Scientist: How does a binder cover a patch of isoleucine and tyrosine side chains while also accommodating the charged groups around it? That is the problem posed by this site on a gamma-glutamylcyclotransferase AIG2-like domain-containing protein from Eubacteriales.

The target sequence is: MRKLYIAYGSNLNLVQMATRCPSARVYAKGVLNNWELVYRGAKRNSHATIERKSGSTVPVLVWEIQTIDEYRLDIYEGYPRYYFKKNIMVDIGGRKKKAMVYIMDERQLPGKPSACYIETIRRGYIDNNMDISIFEKSLEKNSIECTQDL

The starting minibinder is: MSEEVREEARRLLERIRPEAKERLLRFQEEVAEIYGLPDPELVFLMIVERAESVPEEKKEEFVRFLQGL

Modelled complex:
Amino acid sequence: MRKLYIAYGSNLNLVQMATRCPSARVYAKGVLNNWELVYRGAKRNSHATIERKSGSTVPVLVWEIQTIDEYRLDIYEGYPRYYFKKNIMVDIGGRKKKAMVYIMDERQLPGKPSACYIETIRRGYIDNNMDISIFEKSLEKNSIECTQDL
Amino acid sequence: MSEEVREEARRLLERIRPEAKERLLRFQEEVAEIYGLPDPELVFLMIVERAESVPEEKKEEFVRFLQGL
């Protein structure tokens, strides 16, 4: 009935997640080792996803969710059209746990996320005391990627 | 969008109580805005597509979920 769900994007935002999934509970902060935070999708309306990258890390929030929460998340994430599901290992305090995560198809192109979307994520980093430098570096790299392919 | 998906959407809508339909529409509008979709109906068709992946024994649970939005 309950399962672990990894958030690395706008569902780090506690207010947003309380609205989207009222019965979800924060389980723990964690880290995805050998994953990189990137932004893919529409040119001016991209969204966060993760891609395999040796040596990189992504700070995450692990949620404990019920089936009804997963149904809601599937719709918010546009599963299976926009995001897909995987079970991956998350590092929580040095211990690895398997948890579900939404990931885009890697064939999606870089795009600029909206300012509102970015600020939603930034609030999530701040409110959870996550390493905001990783988030800020991901945005800087994305900006370069978007201009180099023009 | 296939005619089969549209037919399933109609059948699903008939099972949803009138008061839940308005909450479902607001939910669709929110998701459509996230992805920049021109029509919230596209979100509903995505929901139908997701529902078709739900095992038959869980279909009633999924309908109850939609009614509880």

Colleague: Every structure here is predicted, and every binding outcome is inferred from those models, with nothing measured. Binder helices 2, 3 and 4 face the target. Each round makes a substitution in the reference, meaning the best design so far, and is judged against it.

Scientist: What does Y35R do in helix 2?

Colleague: It gives a large predicted gain and becomes the reference. Tyrosine lies against target H47, E77 and Y82 and hydrogen-bonds to the backbone of Y76 and E77. Arginine keeps only the Y76 bond. Meanwhile, binder I34 leaves target N45 and H47 for Y76, and binder R50 reaches target I75. That rearranged packing may outweigh the lost contacts.

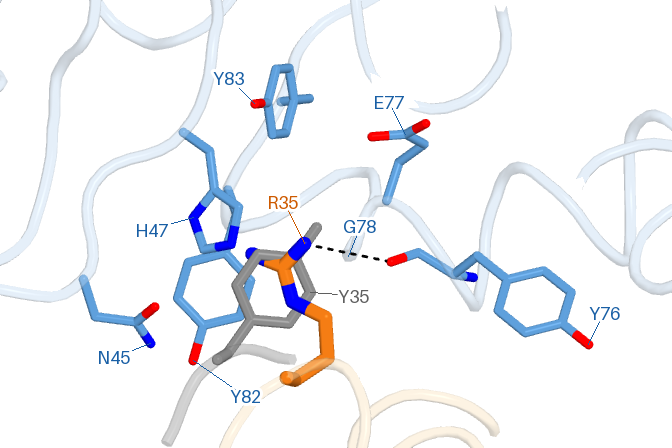
Y35R is shown near target H47, Y76, E77 and Y82, with the old side chain gray, the new one orange and target residues blue. Here and below, any dashes link polar atoms that lie close in one sampled model; the text follows the consensus of the predictions, so the two can differ.

Scientist: And I47L, in helix 3?

Colleague: It ranks far worse. Isoleucine rests against target I75, whereas the leucine variant cannot be placed reliably. The two are equally large and similarly hydrophobic, so the position of the branch probably matters.

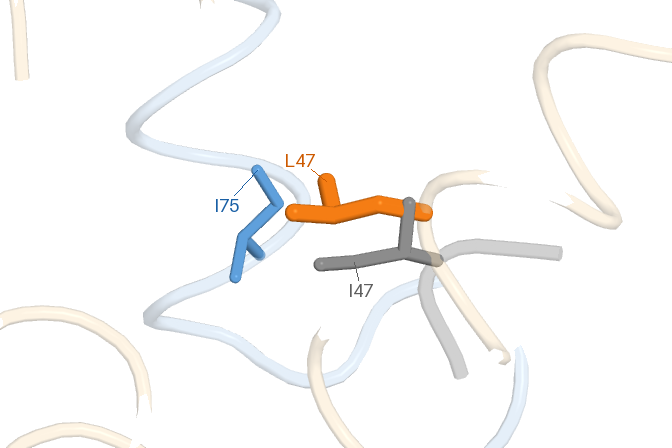
I47L is shown with target I75.

Scientist: Back in helix 2, how does R35P fare?

Colleague: The predicted loss is large, so R35 stays. Arginine hydrogen-bonds to the backbone of target Y76, and with proline the binding geometry becomes uncertain. Proline cannot donate that bond and may also distort the helix.

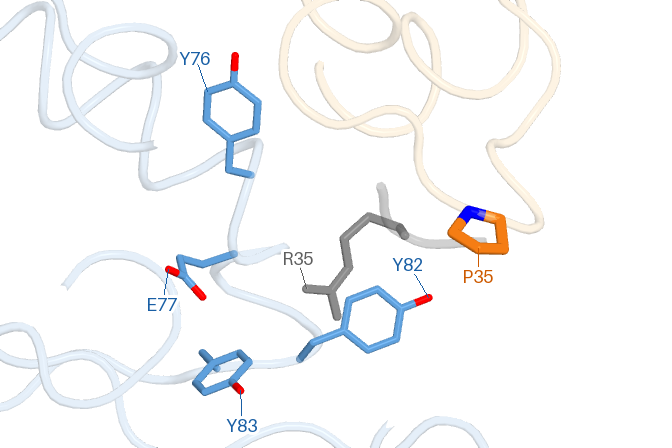
R35P is laid onto the earlier design's pose, beside target Y76, E77, Y82 and Y83.

Scientist: What about V31S, a turn earlier?

Colleague: That is expected to reduce affinity sharply. Valine sits against target I75 and Y76, and serine yields no dependable model of the complex. A small hydroxyl group is probably a poor cover for this nonpolar surface.

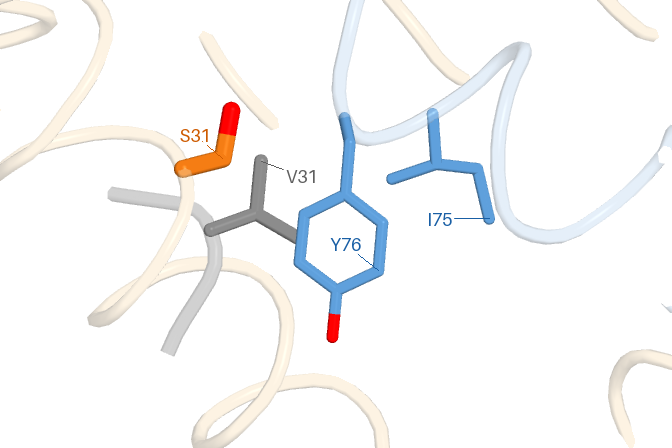
V31S is shown beside target I75 and Y76.

Scientist: And next door, E30W?

Colleague: The modelled interaction gets weaker. Glutamate's hydrogen bond to target Y76 gives way to tryptophan lying against target T19, and binder R50 loses contact with target I75. The new packing apparently does not repay those losses.

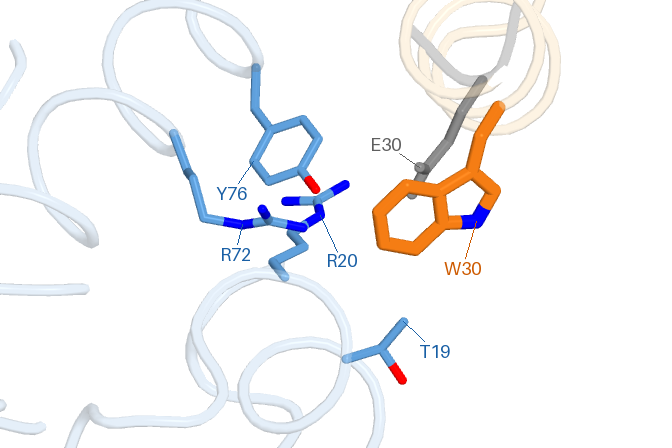
E30W is shown among target T19, R20, R72 and Y76.

Scientist: What happens with R50H in helix 3?

Colleague: It is expected to hurt badly. Arginine lies along target D74, I75 and Y79 and forms a salt bridge with D74, despite the positive K85 nearby. Histidine still meets D74 and Y79 but loses the bridge and I75, although binder F65 picks up that isoleucine. A shorter, mostly neutral side chain seems ill suited to pairing with the aspartate.

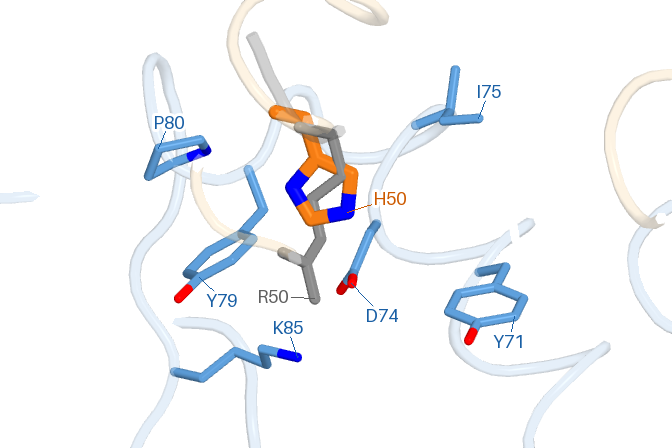
R50H is shown with target D74, I75, Y79 and K85.

Scientist: How does F27N, in helix 2, compare with the reference?

Colleague: It ranks much worse. The phenyl ring covers target I75 and Y76, while asparagine leaves the binder's placement in doubt. As at binder position 31, a smaller polar group probably removes needed hydrophobic contact.

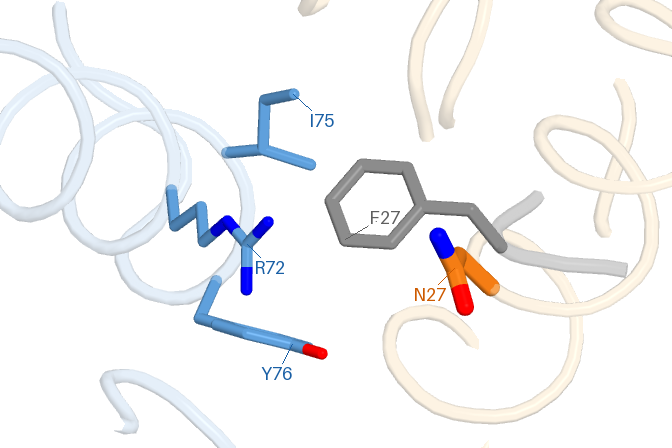
F27N is shown near target R72, I75 and Y76.

Scientist: Returning to helix 3, what of R50W?

Colleague: A large predicted loss follows. No trustworthy arrangement emerges, so tryptophan's contacts are unknown. Like histidine, it lacks arginine's flexible reach and dependable positive charge, which supports a role for the salt bridge to target D74.

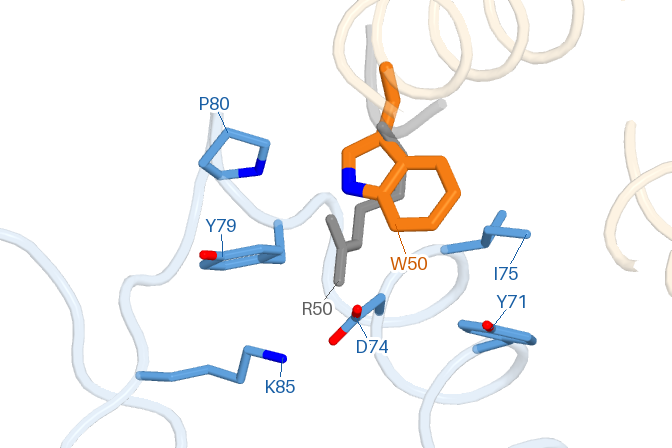
R50W is shown among target Y71, D74, I75 and Y79.

Scientist: And L69Y, at the binder's C terminus?

Colleague: It ranks worse. Leucine only grazes target R72, and tyrosine merely brushes target I68. Such marginal contacts do not explain the drop.

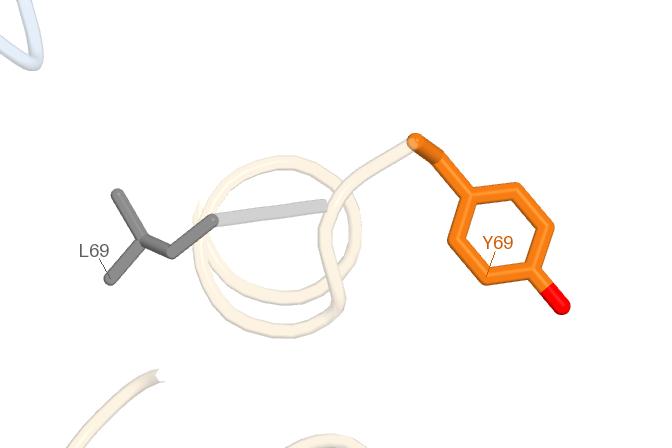
L69Y is shown with the old binder laid onto the new pose and no target residue close enough to draw.

Scientist: What does the charge reversal E61K do in helix 4?

Colleague: It is expected to reduce affinity. Glutamate lies against target Y71 and hydrogen-bonds to it, whereas lysine meets target T67 instead. A carboxylate can accept a bond from a tyrosine hydroxyl and a charged amine cannot, which may account for the difference.

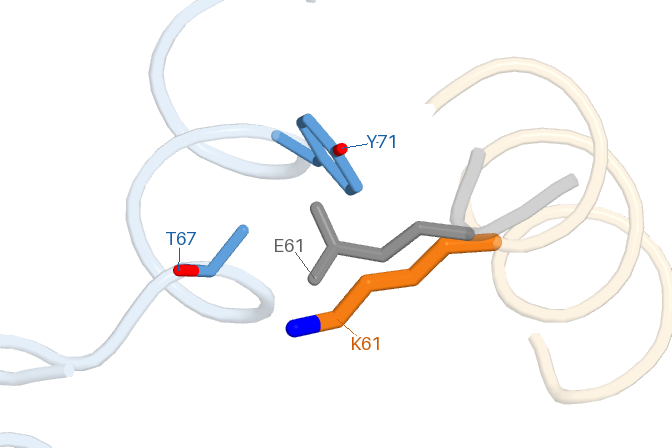
E61K is shown with target T67 and Y71.

Scientist: How about I34H in helix 2?

Colleague: The modelled interaction gets much stronger, and H34 joins R35 in the reference. Isoleucine already touches target R20 and Y76. Histidine keeps both contacts and adds a hydrogen bond to R20. Its neutral ring can pack while accepting a bond from arginine, a likely source of the gain.

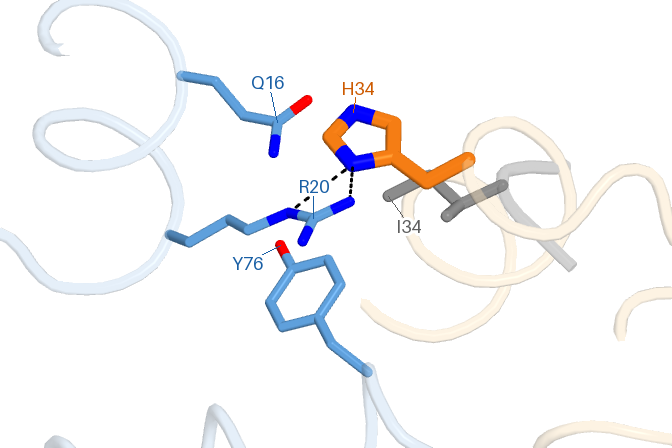
I34H is shown beside target Q16, R20 and Y76.

Scientist: What comes of L42E in helix 3?

Colleague: A predicted loss. Leucine has no consistent partner on the target, while glutamate forms a salt bridge with target R81, which binder M46 now touches too. These additions do not explain the result. Binder E49 pairs with R81 in the starting design, so another acid may offer little.

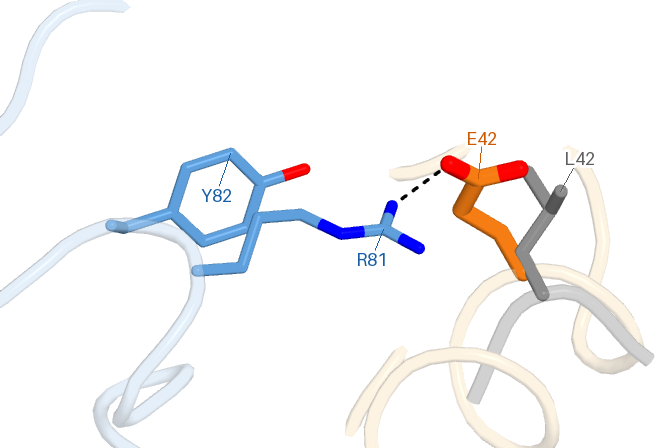
L42E is shown near target R81 and Y82.

Scientist: And I47F, along the same helix?

Colleague: The modelled interaction gets much weaker. Phenylalanine touches target I75 as isoleucine does, but binder R50 loses its contact there. Binder F65 gains target I75 and binder R35 gains target H47, seemingly without compensating. Taken with the leucine result, this suggests a space that fits isoleucine's particular shape.

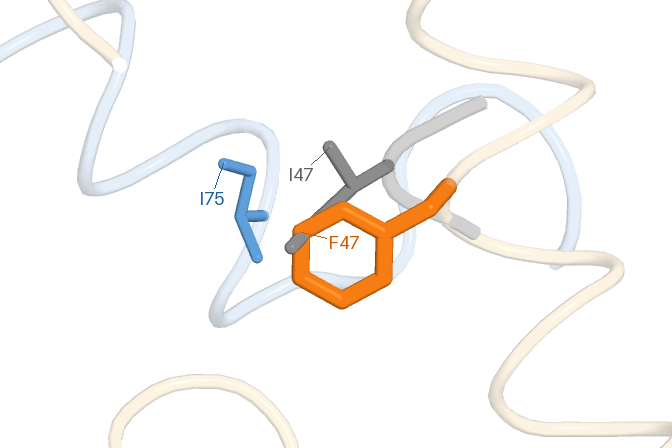
I47F is shown next to target I75.

Scientist: In helix 2, where does E30Y land?

Colleague: It ranks worse than the reference. Glutamate's packing and hydrogen bond with target Y76 are replaced by tyrosine's with target R20. Binder H34 loses its hold on R20, and binder V31 loses target I75, so the new ring may be competing with its own neighbor. Both aromatic replacements at position 30 forfeit the Y76 bond.

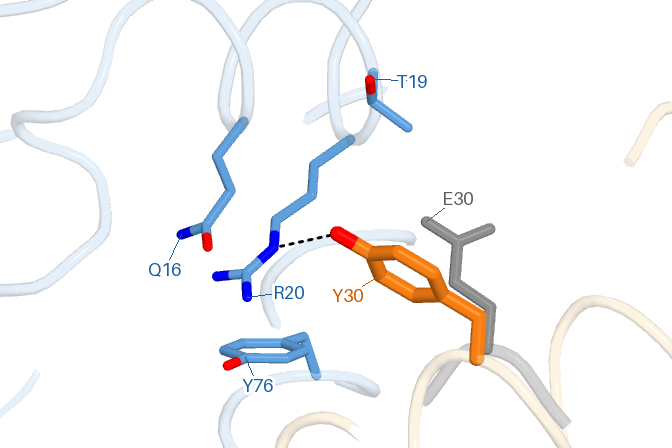
E30Y is shown among target Q16, T19, R20 and Y76.

Scientist: What is the effect of S53I in helix 3?

Colleague: Predicted binding is essentially unchanged, and the reference keeps serine. Serine just skims target P80, while isoleucine settles against Y79 and P80, and binder R35 gains contact with target E77. The extra packing brings no evident benefit.

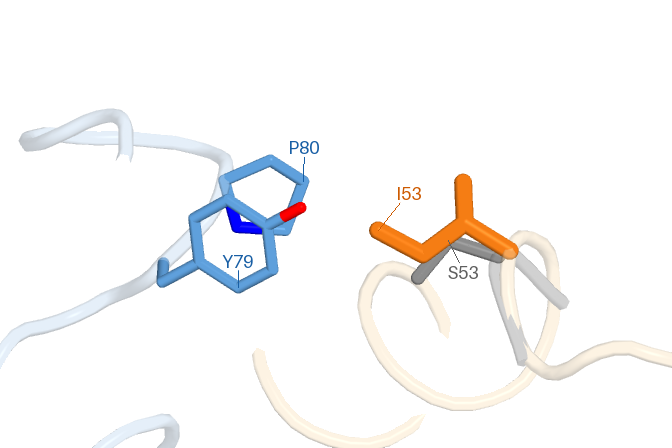
S53I is shown beside target Y79 and P80.

Scientist: And K59R, in helix 4?

Colleague: It is expected to hurt. Neither side chain makes a lasting contact with the target. Elsewhere, binder R35 loses its hydrogen bond to the backbone of target Y76 and touches target H47. The effect may be indirect, though the contacts do not show how it arises.

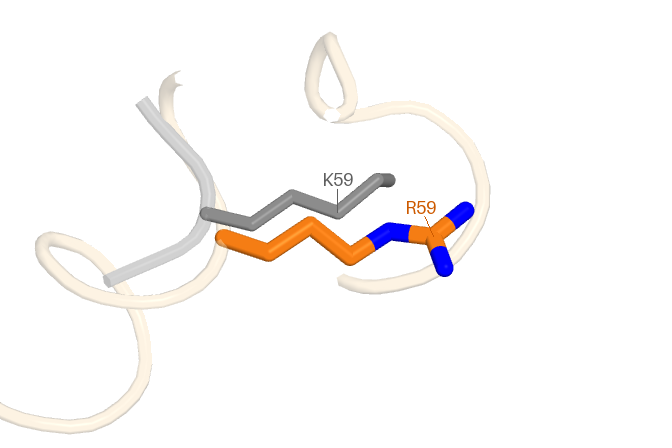
K59R is shown with no target residue near enough to draw.

Scientist: Which design ranks best overall?

Colleague: The one carrying Y35R/I34H, a large predicted gain over the start, with a confidently modelled interface.

Its sequence is: MSEEVREEARRLLERIRPEAKERLLRFQEEVAEHRGLPDPELVFLMIVERAESVPEEKKEEFVRFLQGL

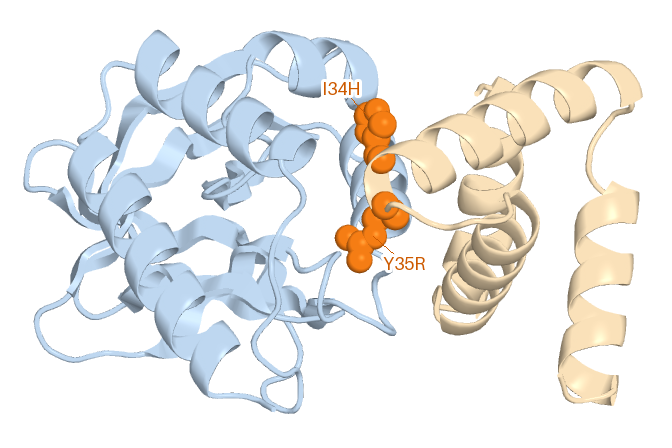
The whole complex is shown with the target pale blue, the binder pale orange and the Y35R/I34H side chains as orange spheres.

Scientist: So what does this target want from a binder?

Colleague: The predictions favor hydrophobic cover for target I75 and Y76, supplied by binder F27 and V31, with isoleucine specifically at position 47 against I75. Binder F62 and F65 lie against target Y71, and binder M46 against target Y82, although no round tests them or the salt bridge from binder E49 to target R81.

Around that center, the models favor well-matched polar groups. On the binder, that means H34 bonding to target R20, R35 to the backbone of target Y76, E30 and E61 to target Y76 and Y71 respectively, and R50 pairing with target D74.

They disfavor small polar residues at binder positions 27 and 31, proline at 35, leucine or phenylalanine at 47, aromatic rings at 30 or 50, and lysine at 61. Extra contacts from positions 42 and 53 bring no predicted gain, and even positions with little target contact, such as 59 and 69, cannot be assumed free to change.